# Binding the strand face of a Tetrahymena OsmC family protein

The surface this minibinder covered was a patch of β-strands and neighbouring loops on an OsmC family protein from Tetrahymena thermophila, with aromatic and aliphatic side chains set among charged ones. All structures and effects here came from computer prediction and might not hold for real binding.

Target: MQENKLRQYQIQSETDNFSVKTKTESGFTVVTDMAKKVGGNGSGPSPIELLLSSLVGCENIVARNIASHLGFTINQAKFDIKAERDERGTNDLPMTEDSPITSGLQRIWGIVYVDTDGSDQQLQQMNEILKKRCPVARMIVDSGCKLEIEWKKLE

Starting binder: NSSSSDTKGLSVEELRAKARRLLEILKQYERRAGEHEGEGEIEEAMKNAETMSADDLRALLREVKFAIAFAKHEEEEEEAANQ

Structure prediction before any mutation:
Amino acid sequence: MQENKLRQYQIQSETDNFSVKTKTESGFTVVTDMAKKVGGNGSGPSPIELLLSSLVGCENIVARNIASHLGFTINQAKFDIKAERDERGTNDLPMTEDSPITSGLQRIWGIVYVDTDGSDQQLQQMNEILKKRCPVARMIVDSGCKLEIEWKKLE
Amino acid sequence: NSSSSDTKGLSVEELRAKARRLLEILKQYERRAGEHEGEGEIEEAMKNAETMSADDLRALLREVKFAIAFAKHEEEEEEAANQ
């Protein structure tokens, strides 16, 4: 019988127009904002960029745990990740009306090169496990967003 | 099974030669992509490699390999998109 409890996370944030300054429980500060060209202060990355970087952070941590279980080592990984959404989901129709077009990210994709003693086949196996065991990746997959990150061994 | 197995046991001179060769490959990718600022950075890295320690050269080689991998991938995607 398991006696595990739900782990909880907390952040505290304050705003300055579109800019949001967040303090994490661990004592770090993060800022999100809109770009100056569209009326923000440009003081930090966009919320979507921060979401993508949180996915990469979570995948990196979990990938190293999976690699250990599969018997190989990740020495370094570099990510190039993209995402897309249909802007009509937020720009068409008054915001008080339902939109037939989702405002959410529809696809996140990209490539990771890995300095590793693992094989490409082991990296592919790890990527399938990531979609189930990485908390951030799992939430994205469960939302219906297509998650299509390719993992390749660095030559 | 080392992450740097292709550079293991190489002399400093062998590491420099490899760095020059890979930097030249990367420069060709940058030229085909029209990335003129990247070419200047590559030439600076070539100059710096002449005085780097073996450990610094191994770190440089790793970074250049990543850069080549991404440059090659980007070029392949552009070719596919132009079909």

Binder helix 4 lay across the patch, with F66 and F70 against target K78 and Y113, and salt bridges from R62 to target D115 and from E63 to target K78. Below, residues numbered 75 or higher are the target's and the rest are the binder's. Each round modified the template, meaning the best design so far.

## Helix 4 and the N-terminus

Round 1 tried E63→F/F70→E, and predicted affinity fell far below the template's. E63 had paired with target K78, while F70 had packed against K78, F79, D80, I111 and Y113. The variant could not be placed confidently, plausibly because it removed a salt bridge and brought an acid near D80.

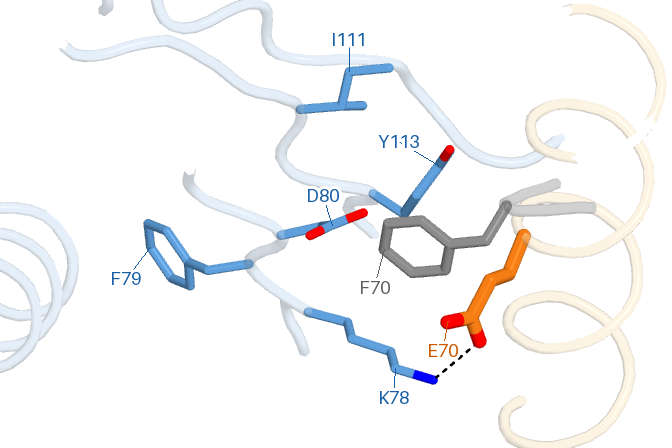
F70→E beside target K78, D80, I111 and Y113, with the old side chain gray, the new one orange and target residues blue. Throughout, dashed lines are the polar contacts of just the one model drawn; the text counts only contacts that most of the models share.

Round 2, S3→V/S4→T, was a gain in predicted binding and became the template. S3 had only grazed target D115, whereas V3 packed against it and made a backbone hydrogen bond, perhaps steadying the N-terminus. Position 4 had no stable contact before or after. R62 also picked up target Q76, while A69 lost its backbone hydrogen bond to Y113.

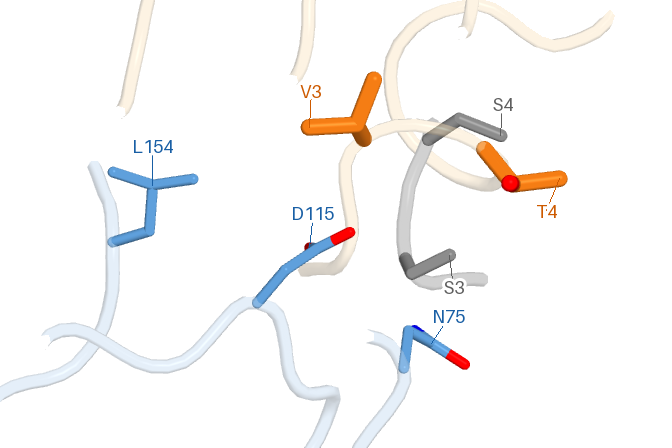
S3→V/S4→T near target N75, D115 and L154.

In round 3, E63→A/H73→Q weakened the modelled interaction sharply. Q73 kept the histidine's packing on target I111 and added a hydrogen bond to Y113, but alanine could not pair with K78. The lost salt bridge seemed the likelier cause.

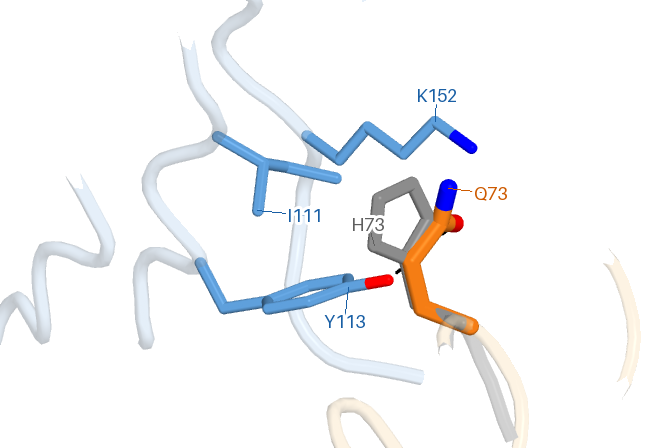
H73→Q beside target I111 and Y113.

Round 4's K65→F/F66→H brought a steep decline in predicted affinity. K65 had rested on target L154, and F66 on Q76, A77, K78, Y113 and L154. No reliable pose emerged, and the smaller, more polar histidine may have suited that broad contact poorly.

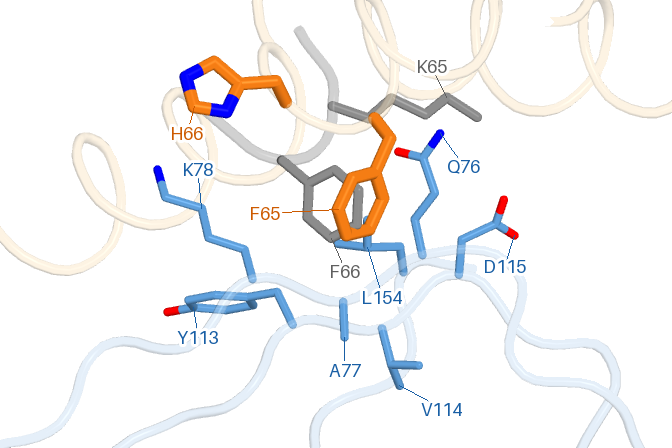
K65→F/F66→H near target Q76, K78, Y113 and L154.

For round 5, F66→M/F70→Y, the binding prediction was a heavy loss. Both phenylalanines had lain against target K78 and Y113. Trading one for a flexible chain and adding a hydroxyl to the other left no trustworthy pose to examine.

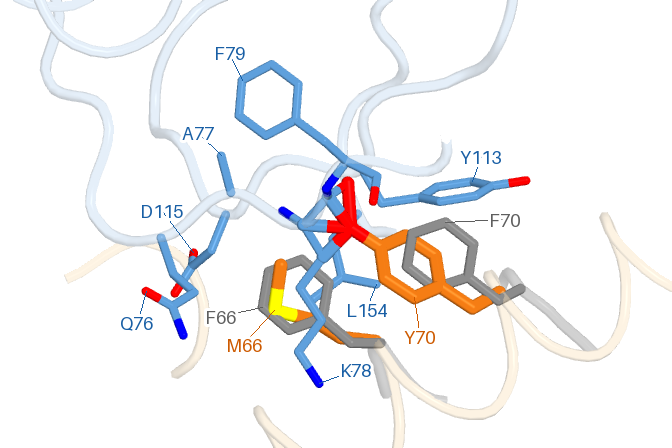
F66→M/F70→Y near target Q76, K78, F79 and Y113.

Round 6 combined K65→F/F70→Y, and the computed interaction lost strength. F65 kept target L154 and added E155. Y70 hydrogen-bonded to the backbone of K78 and I111 but no longer packed on F79, and V3 shifted from D115 to L154. Both replacements had fared worse alongside a change at 66, which pointed to F66 as important.

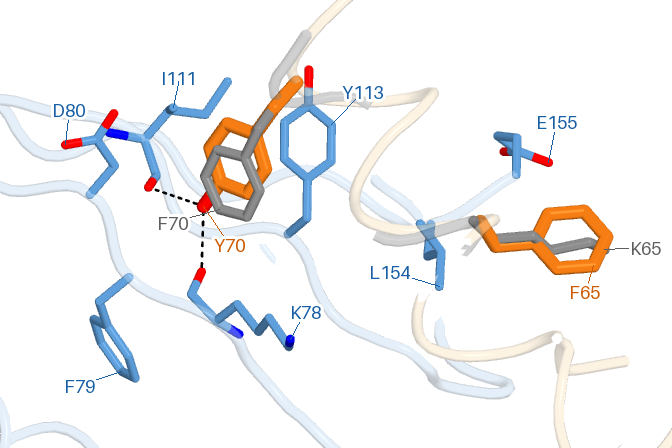
K65→F/F70→Y near target K78, I111, Y113 and L154.

With E63→K/A69→S in round 7, expected affinity dropped a long way. The acid facing target K78 became a like charge, and the alanine packed on Y113 turned polar. Repulsion was plausible, but the pose was too uncertain to show it.

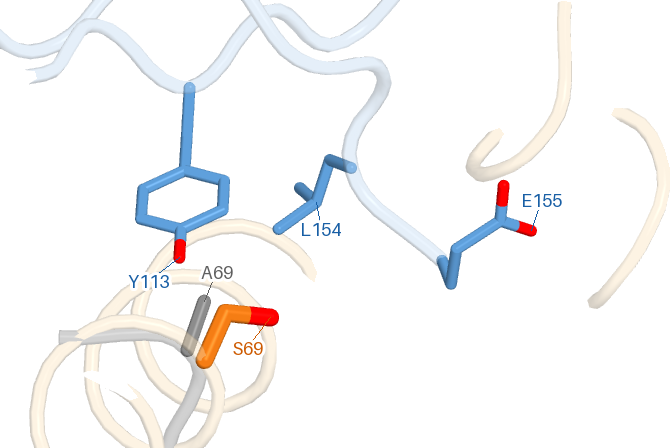
A69→S, laid onto the earlier design's pose, near target Y113 and L154.

## The rim and the helix 4 contacts

Round 8, N1→Q/K47→V, gave essentially no change in predicted binding, so the template stayed. Q1 brushed target T116 and K153 just as N1 had, and position 47 made no lasting contact either way. A69 regained its backbone hydrogen bond to Y113, without evident benefit.

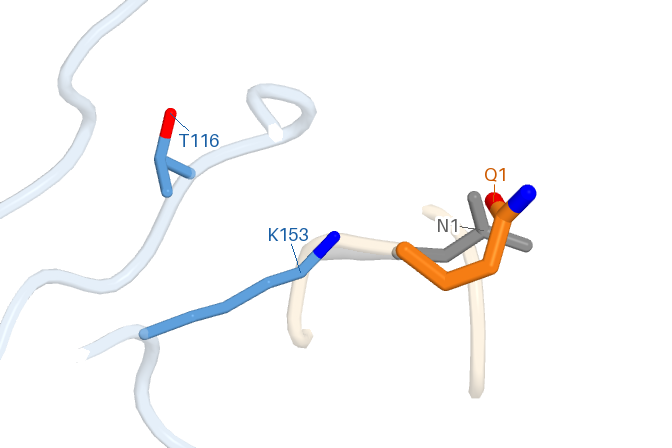
N1→Q near target T116 and K153.

In round 9, D6→R/E74→D strengthened the modelled interaction and was carried forward. Neither old residue had held a steady contact. R6 lightly touched target L154 and E155, where a positive charge may have suited the acidic chain end, although D74 sat close to the like-charged D80. Meanwhile V3 packed on L154, T4 hydrogen-bonded to D115, and K65 bonded to the backbone of E155. Neither replacement could be credited alone.

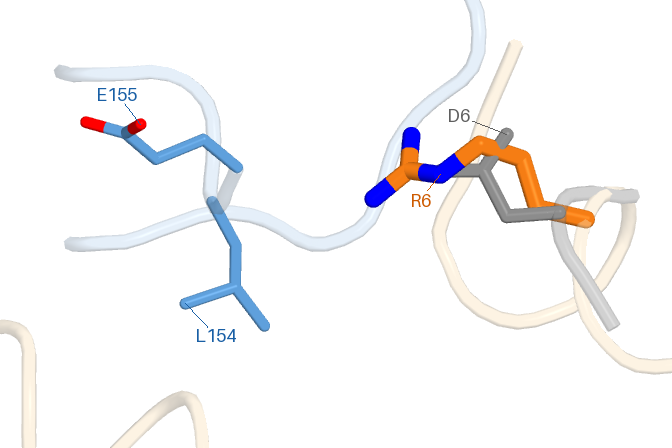
D6→R near target L154 and E155.

Round 10's R62→N/F66→D cut predicted affinity severely. R62 had packed on target Q76 and paired with D115, and F66 had covered Y113 and L154. No dependable pose was found, presumably because the variant gave up both the charge pair and the ring.

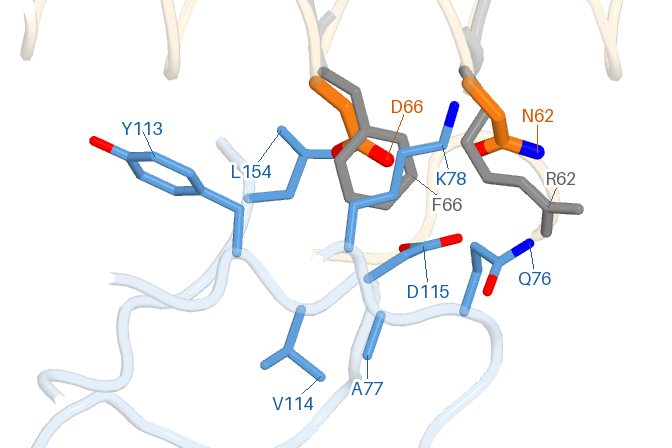
R62→N/F66→D, laid onto the earlier design's pose, near target Q76, Y113, D115 and L154.

For round 11, N1→S/A59→V, the binding prediction was a gain, making this the template. N1 had skimmed target T116, D117 and K153, whereas S1 made a backbone hydrogen bond to K153, possibly securing the chain end. Position 59 had no steady contact before or after, so any contribution was probably indirect. Packing of V3 on D115 and of H73 on Y113 was lost.

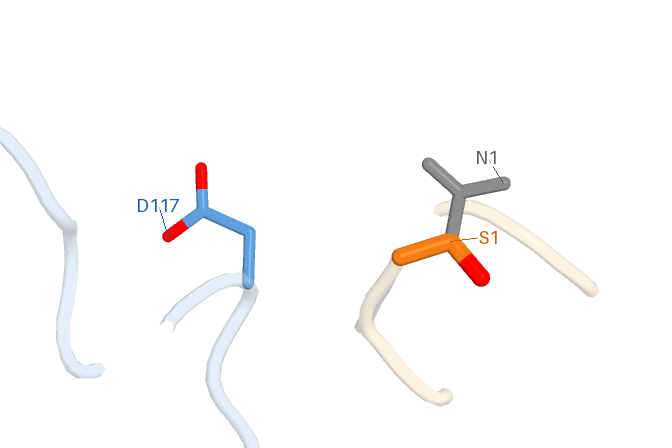
N1→S near target D117.

Round 12 tried R62→K/F70→L, and the computed interaction weakened. K62 preserved the salt bridge to target D115 and added a hydrogen bond to Q76. L70, however, reached only Y113, leaving K78, D80 and I111, and A69 lost its backbone hydrogen bond. The reduced packing was the more obvious suspect.

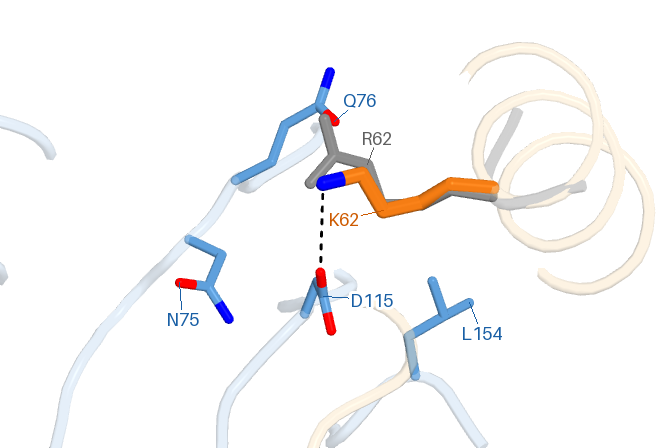
R62→K beside target Q76 and D115.

With R62→W/D74→S in round 13, expected affinity declined steeply. W62 packed on target D115 and L154 but could form no salt bridge. S74 removed the like charge near D80, which evidently did not compensate. At the N-terminus, S1 let go of K153, and S2 lost its hydrogen bond to N75 and its packing on D115.

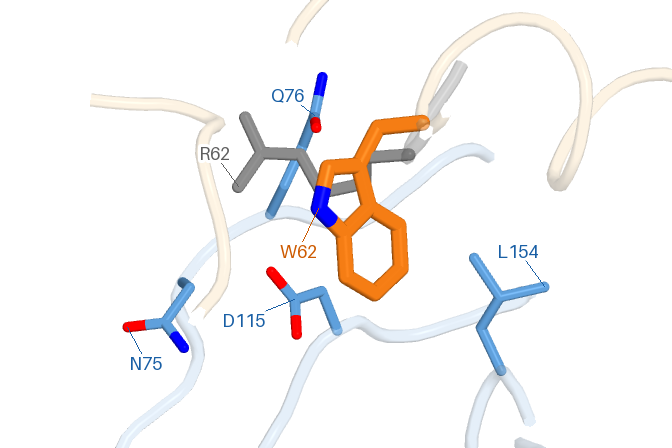
R62→W near target Q76, D115 and L154.

## Helices 2 and 3

Round 14, Q28→G/I42→A, left predicted binding about level, and the template stood. These positions, in helices 2 and 3 respectively, had no steady target contact before or after, which probably explained why smaller residues were tolerated.

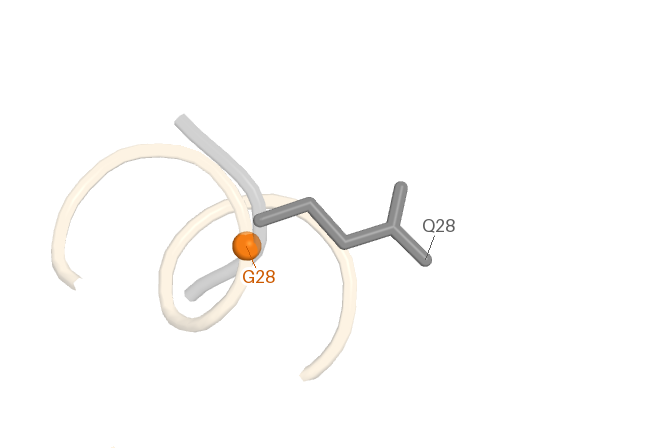
Q28→G, with no target residue close enough to draw.

## Around target D115 and K78

In round 15, R6→K/R62→N made the modelled interaction much weaker. K6 lost the light touch on target L154 and E155, and N62 hydrogen-bonded to Q76 but abandoned D115. The S1 and S2 contacts vanished as in round 13, suggesting that the salt bridge and the N-terminus supported each other.

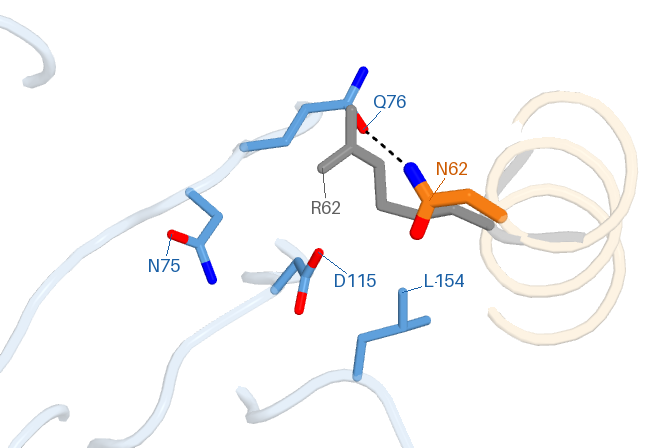
R62→N near target Q76 and D115.

Round 16's R6→Q/E63→R produced a large decline in predicted affinity. Q6 grazed target L154 and E155 much as arginine had, but R63 replaced the salt bridge with a faint contact to the like-charged K78, the likelier problem. V3 and H73 recovered some packing, while those same S1 and S2 contacts were lost.

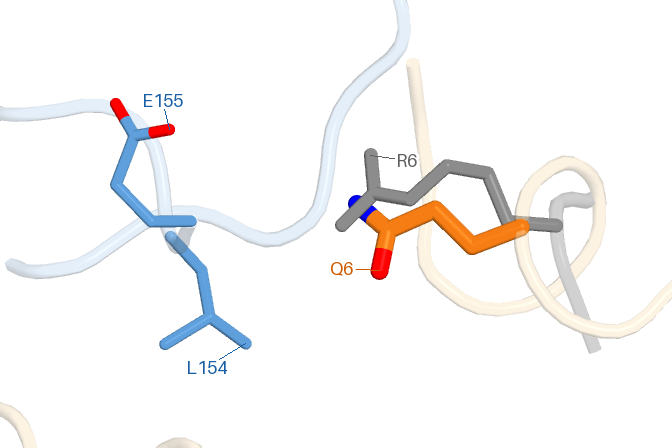
R6→Q near target L154 and E155.

For round 17, R62→Q/F66→W, the binding prediction was a major loss. Q62 offered target D115 a hydrogen bond in place of a salt bridge. The bulkier W66 kept Q76, K78 and L154 and reached D115, but traded packing on Y113 for a bond to its backbone. S1 and S2 again lost their contacts.

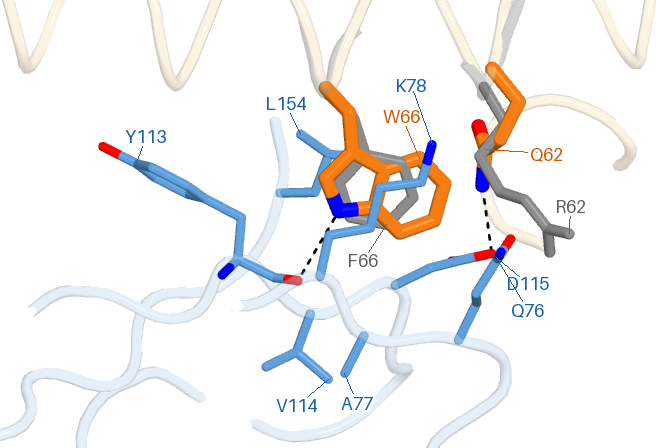
R62→Q/F66→W near target Q76, K78, Y113 and D115.

## The whole interface

The best design came from round 11 and carried N1→S/S3→V/S4→T/D6→R/A59→V/E74→D. It had a confidently modelled interface and was predicted to bind far better than the start.

Final binder: SSVTSRTKGLSVEELRAKARRLLEILKQYERRAGEHEGEGEIEEAMKNAETMSADDLRVLLREVKFAIAFAKHDEEEEEAANQ

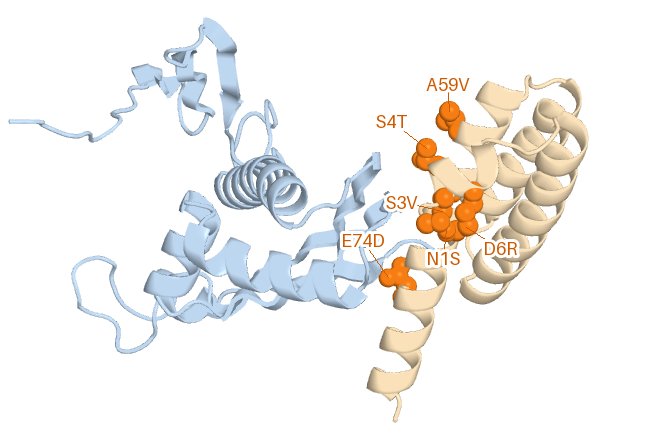
The final complex, with the target pale blue, the binder pale orange and side chains that differ from the start as orange spheres.

Replacements always came in pairs, so preferences at single positions remained inferences. The predictions favored phenylalanine at binder positions 66 and 70, covering target Y113 and K78 and extending to L154 and I111. Around them they favored arginine at 62 for target D115 and glutamate at 63 for target K78, with K65 on L154, a small A69 against Y113 and H73 on I111.

At the N-terminus, they favored the small S1, S2, V3 and T4, hydrogen-bonding to target K153, N75 and D115, with R6 near E155. They disfavored neutralizing or reversing either salt bridge, and every variant that swapped a central phenylalanine, even for another aromatic.